Q: The target is a Tox-PL-2 domain-containing protein from Nostocales, possibly just one domain of it: MSTKHHNEIAIKELLIEQGVLGKHIKLDTGSQDPLYGRIYDDSIGELIATTGHHEGISIEIDGQEIVFDNIHSQGILRLVWMQNLYSPLLDAGGRYEIIENEF

The starting binder is a nanobody, numbered sequentially along its chain: QVQLQESGGGLVQPGGSLTLSCAASGYTYRIFIMGWFRQAPGKENEGVAAIFSIIDFTTYADSVKGRFTISRDNAKDTVYLRMNSLKPEDTAIYYCASIEINFGSISDFDYWGQGTQVTVSS

Folding the sequences together gives this model.
Amino acid sequence: MSTKHHNEIAIKELLIEQGVLGKHIKLDTGSQDPLYGRIYDDSIGELIATTGHHEGISIEIDGQEIVFDNIHSQGILRLVWMQNLYSPLLDAGGRYEIIENEF
Amino acid sequence: QVQLQESGGGLVQPGGSLTLSCAASGYTYRIFIMGWFRQAPGKENEGVAAIFSIIDFTTYADSVKGRFTISRDNAKDTVYLRMNSLKPEDTAIYYCASIEINFGSISDFDYWGQGTQVTVSS
Repeated sequence: MSTKHHNEIAIKELLIEQGVLGKHIKLDTGSQDPLYGRIYDDSIGELIATTGHHEGISIEIDGQEIVFDNIHSQGILRLVWMQNLYSPLLDAGGRYEIIENEF
Repeated sequence: QVQLQESGGGLVQPGGSLTLSCAASGYTYRIFIMGWFRQAPGKENEGVAAIFSIIDFTTYADSVKGRFTISRDNAKDTVYLRMNSLKPEDTAIYYCASIEINFGSISDFDYWGQGTQVTVSS
């Protein structure tokens, strides 16, 4: 019999063994309206979504949560990442819907 | 469906170097992780290195830190494992594996390649 072993999530196990906790973060304005479906990143002064959806991954190392997305490929503190994101939704008193899943 | 193809294995002398390649296709999502694993005869599979597809993050097992380097090309669909200072104990079948990060769940299964043999002569 082959000694080949398939762990169900072997990559996750490698990350955990090295002290890395990973999460997939989805951020949603809850609307595809032409105004409220917009998300800007103030760090670059640009519109980054028109569908109300943006996502990234976070990695926690030694108690610090660092977020990576297509704009911040070298990482950014989660608090700063959230501060950079803007939608007209927020001016209307709304809040992002945030879904996180460990990987 | 995700397909992974490894190449670059072979026979090498102790202290030598090899570079393995893993070509990936069929990803549905934008964010995925690729990793290298190895299995020596009679041993459990062990993780070697992992890299994210669109970000600058890599990690290594302690046994290979400083000797192995994982990297990706500009297209981010091919991942390399450069192995330097090879030792007989690095002899194993090396597998490429990947996982797509998807909404609502962590995948129950990694996708795996067929493996490529690395033999370090003693």

A: All structures and outcomes here come from computer predictions, and none is confirmed by experiment.

Q: The first mutant of the binder is p.Ile31Thr + p.Ile55Gly + p.Phe57Asn. Ile31 in CDR1 has no stable contact, while in CDR2, Ile55 meets target Phe68 and Phe57 meets target Val20 and Ile61. How would you describe the predicted impact on binding?

A: Negative, most likely. The mutant has no reliable placement on the target. Removing two hydrophobic side chains from a greasy patch is a plausible cause, though their effects cannot be separated.

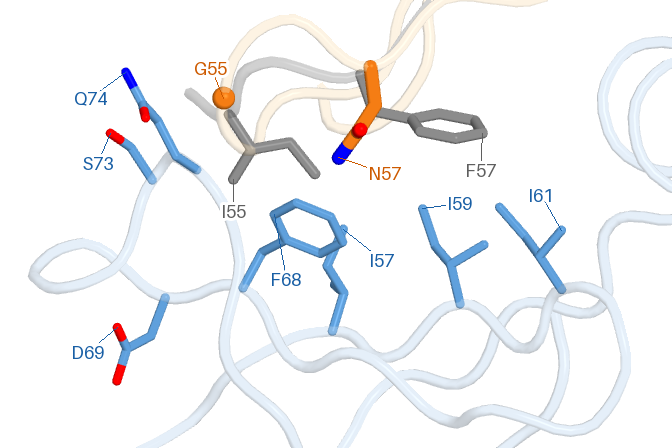
p.Phe57Asn and p.Ile55Gly, overlaid on the parent's pose near target Ile61 and Phe68, with old side chains gray, new ones orange and target residues blue. Each close-up shows one of several predicted models, with close polar atoms joined by dashes; a bond that most other predictions lack is treated as absent in the text.

Q: In CDR3, Ala97 grazes target Ile11 and Asp110 rests against it. Predicted gain, loss or no change from p.Ala97Lys + p.Asp110Glu?

A: Loss, and the complex becomes uncertain. A long, charged lysine may fit poorly beside that isoleucine.

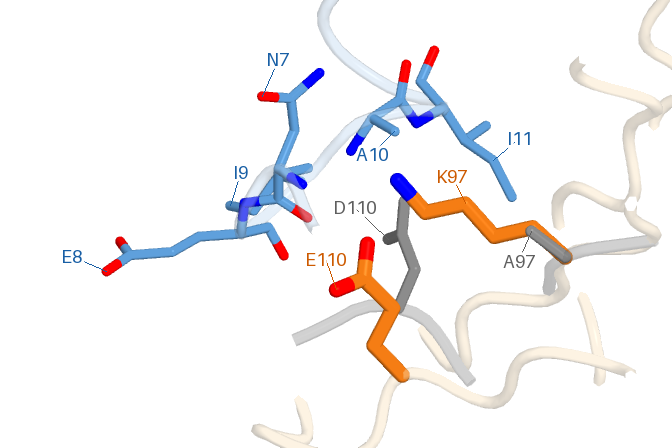
p.Asp110Glu and p.Ala97Lys, overlaid on the parent's pose near target Ile9, Ala10 and Ile11.

Q: I only have budget for mutants predicted to improve binding. Does p.Ile54Ser + p.Phe57Leu + p.Asp108Glu qualify? Ile54 in CDR2 brushes target Ser73, Phe57 covers target Val20 and Ile61, and Asp108 in CDR3 brushes target Glu8.

A: It qualifies; predicted binding rises sharply, making this the parent. Ser54 hydrogen-bonds to the backbone of target Ser73 and contacts target Gln74. Leu57 keeps only target Ile61, and Glu108 grazes target Ile9. Binder Arg30 also bonds to that Ser73 backbone, and binder Ala97 settles against target Ile11. A smaller residue at 54 may let the loops sit closer, but no substitution is isolated.

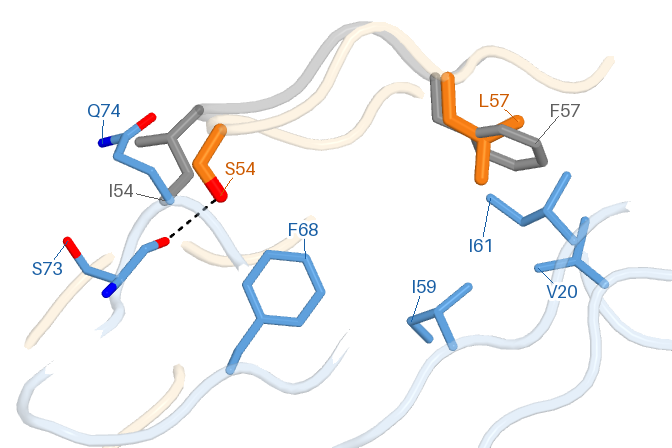
p.Phe57Leu and p.Ile54Ser near target Ile61, Ser73 and Gln74, with the old binder overlaid on the new pose.

Q: Would dropping p.Arg30Asp + p.Ile99Leu + p.Ile106Leu mean missing a better binder? Arg30 in CDR1 bonds to target Ser73. In CDR3, Ile99 contacts target Ile11, and Ile106 contacts target Ile57 and Phe103.

A: No, it is predicted to bind about the same, so the parent stays. Asp30 loses the bond, and binder Gly104 loses its backbone bond to target His24. Meanwhile Leu99 adds target Ile9 and Leu106 adds target Lys12, so gains and losses may cancel.

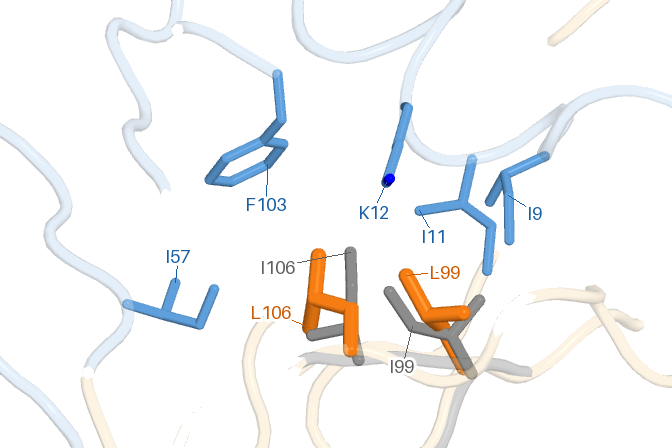
p.Ile106Leu and p.Ile99Leu near target Ile9, Ile11, Lys12, Ile57 and Phe103.

Q: In CDR2, Phe52 lies against target Leu15 and Ile59, and Thr59 against target Gln18; Glu108 skims target Ile9. Does predicted binding go down after p.Phe52Asn + p.Thr59Val + p.Glu108Lys?

A: Yes, steeply, and no dependable pose emerges. Asparagine is a poor replacement for a ring among hydrophobic residues, though the charge reversal or the valine could also contribute.

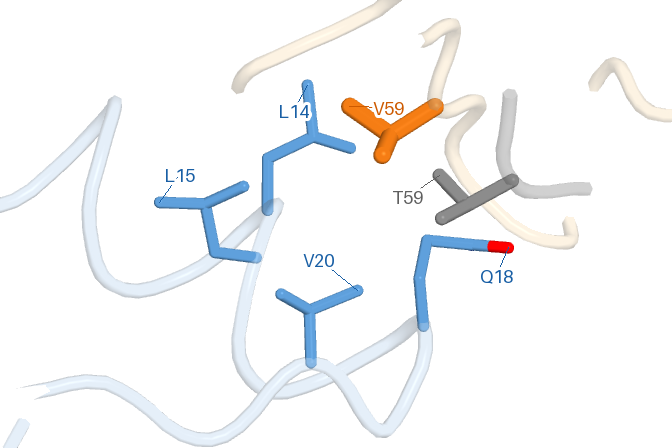
p.Thr59Val near target Leu14, Leu15, Gln18 and Val20.

Q: Ser54 bonds to target Ser73 and touches target Gln74, while Phe109 in CDR3 just reaches target Ile9. What is the expected impact of p.Ser54Gly + p.Phe109Thr?

A: Strongly negative, most likely, with no trustworthy placement. Glycine may loosen CDR2, or Phe109 may be needed to support CDR3 from within.

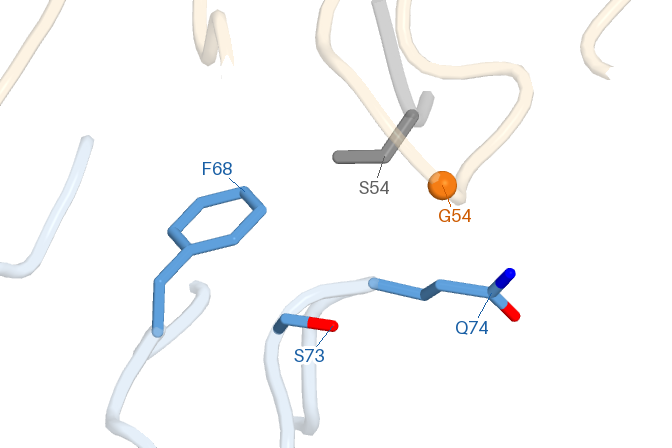
p.Ser54Gly near target Phe68, Ser73 and Gln74.

Q: Gain, loss or no change from p.Phe103Ile + p.Ser105Thr + p.Asp110Glu, all in CDR3? Binder Phe103 contacts target Asn70, and Ser105 skims target His24, Glu55 and Ile57. Asp110 sits against target Ile9 and Ile11 and bonds to the backbone of target Ala10 and Ile11.

A: A large predicted loss, with the binder shifting position. Ile103 moves to target Glu55, Gly56 and Asp69, Thr105 has no lasting contact, and Glu110 makes no backbone bonds. Binder Phe32 leaves target Ile57 and Phe68. Reshaping the CDR3 tip may have displaced the rest.

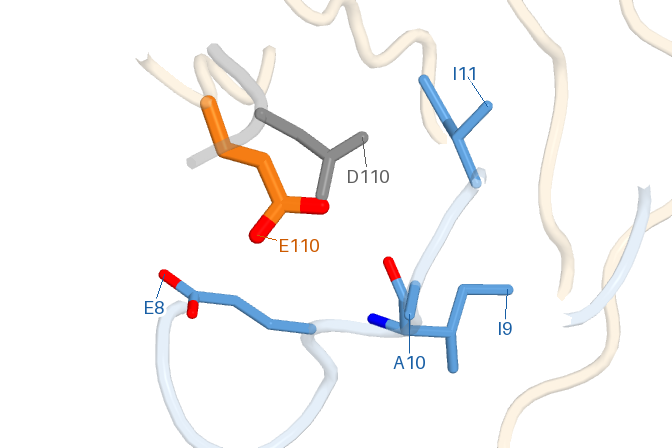
p.Asp110Glu near target Glu8, Ile9, Ala10 and Ile11.

Q: Does p.Leu57Phe + p.Asp110Glu earn a place in my budget? Leu57 touches target Ile61, and Asp110 holds the backbone of target Ala10 and Ile11.

A: It does; predicted binding goes up, and this becomes the parent. Phe57 regains target Val20, and Glu110 keeps the backbone bonds. Binder Phe103 adds target Phe68 and Asp69, although binder Arg30 loses its bond. The ring probably fills its patch better, while the acid suits the exposed backbone NH groups typical of a helix's start. Glu110 alone therefore seems unlikely to explain the earlier losses.

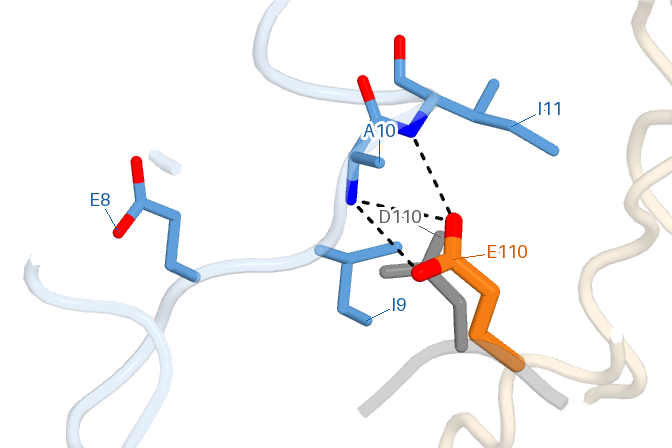
p.Asp110Glu beside target Ile9, Ala10 and Ile11.

Q: I'm tempted to drop p.Phe103Asp + p.Ile106Met + p.Glu110Met. Binder Phe103 covers target Phe68, Asp69, Asn70 and Ser73. Ile106 lies along target His24 and Glu55 to Ile57, and Glu110 makes those backbone bonds. Would I miss a better binder?

A: No, drop it; predicted binding falls sharply. Asp103 keeps only target Asn70, Met106 trades target His24 for Asp69, and Met110 merely touches target Glu8. Binder Ile33 and Ile99 both leave target Ile11. Methionine cannot replace the acid's hydrogen bonds, and losing the ring at 103 probably adds to the cost.

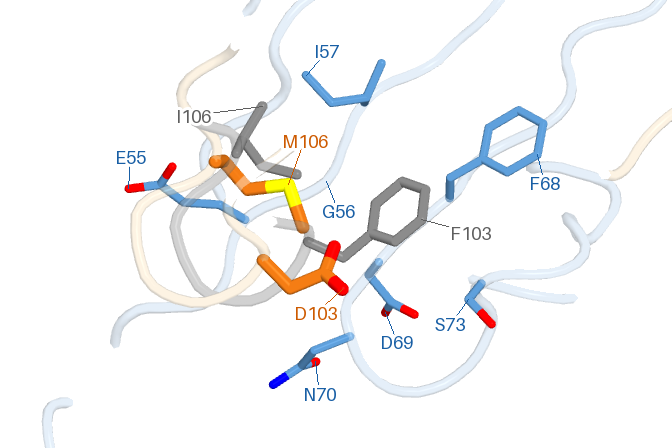
p.Ile106Met and p.Phe103Asp near target Glu55, Ile57, Phe68, Asp69 and Asn70.

Q: Met34 in CDR1 and Ser98 in CDR3 each graze target Ile11. Is binding expected to fall after p.Met34Val + p.Ser98Trp?

A: Yes, by a lot. The binder shifts, neither new residue holds a contact, and binder Phe32 and Ile99 leave target Ile57 and Ile9, respectively. These positions usually face into a nanobody's fold, so the substitutions may distort the base of the loops.

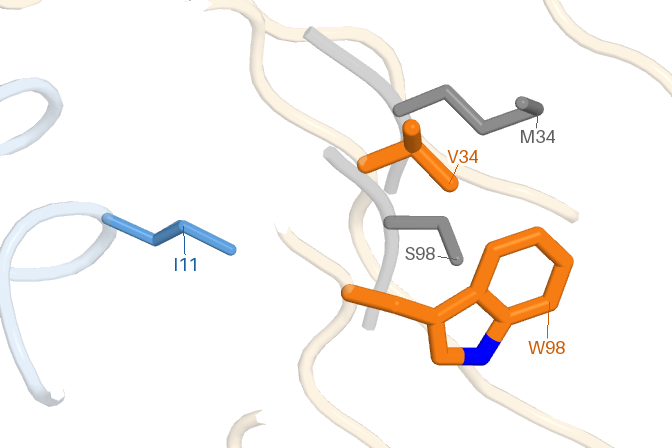
p.Ser98Trp and p.Met34Val near target Ile11.

Q: Phe32 in CDR1 rests on target Ile57 and Phe68, and Glu108 now forms a salt bridge with target Lys12. How would you describe the predicted impact of p.Phe32Ile + p.Glu108Gln?

A: Strongly negative, most likely. Ile32 only skims target Phe68, and neutral Gln108 gives up the salt bridge, lying against target Phe103 instead. Either the lost ring or the lost charge could be responsible.

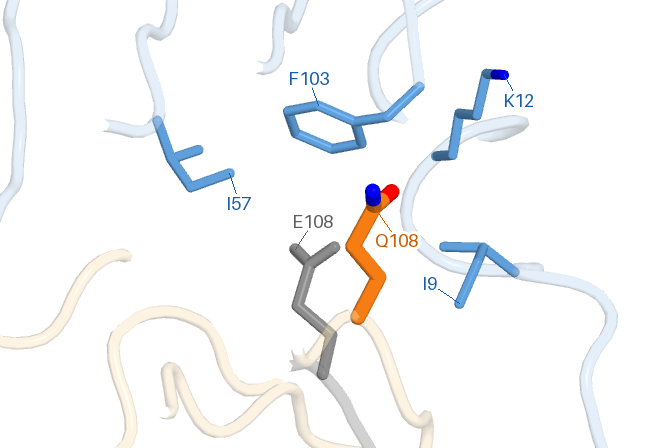
p.Glu108Gln near target Ile9, Lys12, Ile57 and Phe103.

Q: Ile99 contacts target Ile9 and Ile11. Predicted gain, loss or no change from p.Ile99Leu alone?

A: Gain, and it is carried forward as the parent. Leu99 keeps only target Ile9, but binder Phe32 adds target Ile59 and framework Phe37 adds target Leu14. Leucine's different branching may help its neighbours settle. When it appeared earlier, the accompanying substitutions or the different parent may have masked this.

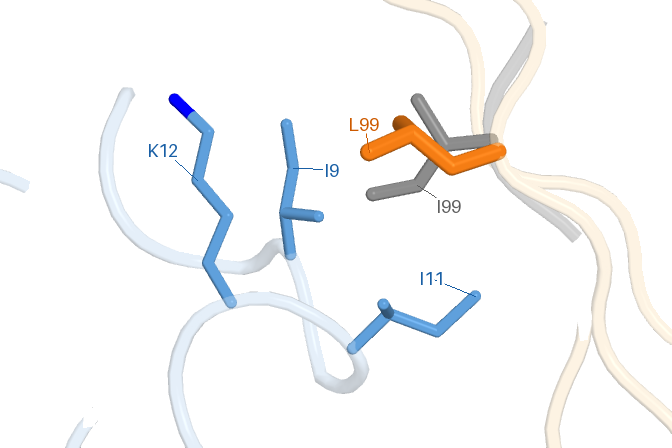
p.Ile99Leu near target Ile9, Ile11 and Lys12.

Q: Does p.Phe32Met + p.Ile55Trp + p.Ile106Lys qualify for the budget? Phe32 contacts target Ile57, Ile59 and Phe68, Ile55 contacts target Ile61 and Phe68, and Ile106 lies along target His24 and Glu55 to Ile57.

A: It doesn't; predicted binding goes far down. Met32 and Lys106 hold no stable contacts, Trp55 moves to target Ile57, Phe68 and Asp69, and binder Phe52 leaves target Leu15. The bulky tryptophan may force a new fit that the two flexible side chains cannot anchor.

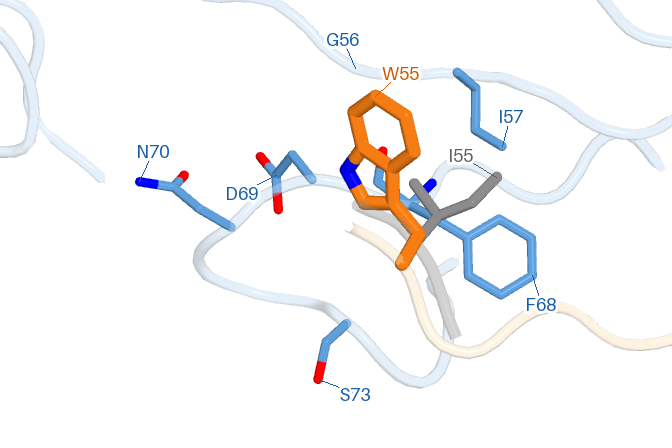
p.Ile55Trp near target Ile57, Phe68 and Asp69, with the old binder overlaid on the new pose.

Q: Would I miss a better binder by dropping p.Ser54Ala + p.Gly104Asp + p.Ile106Tyr? Ser54 now touches only target Gln74, Gly104 in CDR3 brushes target Asn70, and Ile106 lies along target His24 and Glu55 to Ile57.

A: Yes, keep it; it is predicted to bind better and becomes the parent. Ala54 and Asp104 make the same contacts as their predecessors. Tyr106 covers the same stretch and adds a hydrogen bond to the backbone of target Glu55, while binder Arg30 bonds to that of target Asp69. A flat ring may suit this strand surface, though the three share the credit. Position 54 apparently needs no hydroxyl.

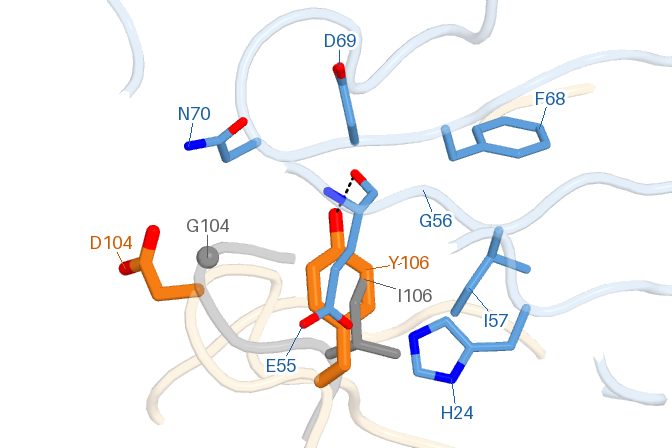
p.Ile106Tyr and p.Gly104Asp near target His24, Glu55, Gly56, Ile57 and Asn70.

Q: Ile55 contacts target Ile61 and Phe68. Does predicted binding go down after p.Ile55Ala?

A: Yes, sharply. Ala55 scarcely reaches target Phe68, binder Arg30 loses its bond, and binder Phe32 leaves target Ile59. Isoleucine seems to fill this hydrophobic space and steady its neighbours, which also fits the losses in the glycine and tryptophan mutants.

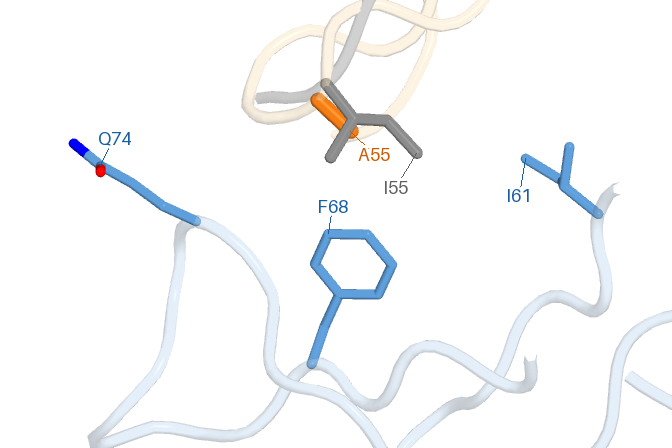
p.Ile55Ala near target Ile61, Phe68 and Gln74.

Q: Tyr106 covers target His24 and Glu55 to Ile57 and bonds to the Glu55 backbone. What is the predicted impact of p.Tyr106Phe?

A: Negligible, most likely, so the parent stays. Phe106 covers the same residues without the bond, while binder Asp104 gains one to target Asn70. The hydroxyl appears dispensable, perhaps because the new bond compensates.

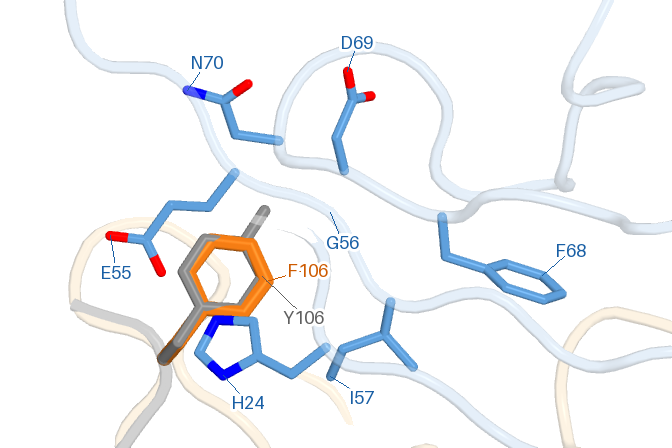
p.Tyr106Phe near target His24, Glu55, Gly56, Ile57 and Asn70.

Q: Which design comes out best?

A: The one carrying p.Ile54Ala + p.Ile99Leu + p.Gly104Asp + p.Ile106Tyr + p.Asp108Glu + p.Asp110Glu, with Phe57 restored. It is predicted to bind far better than the start, with a confidently modelled interface.

Its sequence is: QVQLQESGGGLVQPGGSLTLSCAASGYTYRIFIMGWFRQAPGKENEGVAAIFSAIDFTTYADSVKGRFTISRDNAKDTVYLRMNSLKPEDTAIYYCASLEINFDSYSEFEYWGQGTQVTVSS

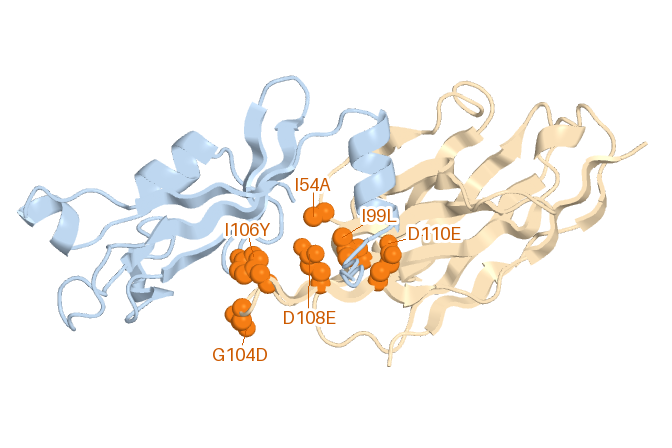
The whole final complex, with the target pale blue, the binder pale orange and side chains that differ from the start as orange spheres.

Q: What does this target want from a binder?

A: The predictions favor broad hydrophobic coverage. Binder Phe32, Phe52, Ile55 and Phe57 cover the patch formed by target Leu15, Val20, Ile57, Ile59, Ile61 and Phe68. Binder Phe103 meets target Phe68 to Asn70, and either tyrosine or phenylalanine at 106 covers target His24 and Glu55 to Ile57. Binder Ile33, Phe37, Ala97, Leu99 and Trp112 surround target Ile9 to Ile11.

They also favor an acid at binder 110 for the backbone of target Ala10 and Ile11, glutamate at 108 for target Lys12, and serine or alanine at 54 beside target Gln74.

They argue against shrinking Ile55 and, less certainly because those substitutions come in groups, against replacing the rings at 32, 52 or 103, removing either acid, or adding bulk at 97 or 98.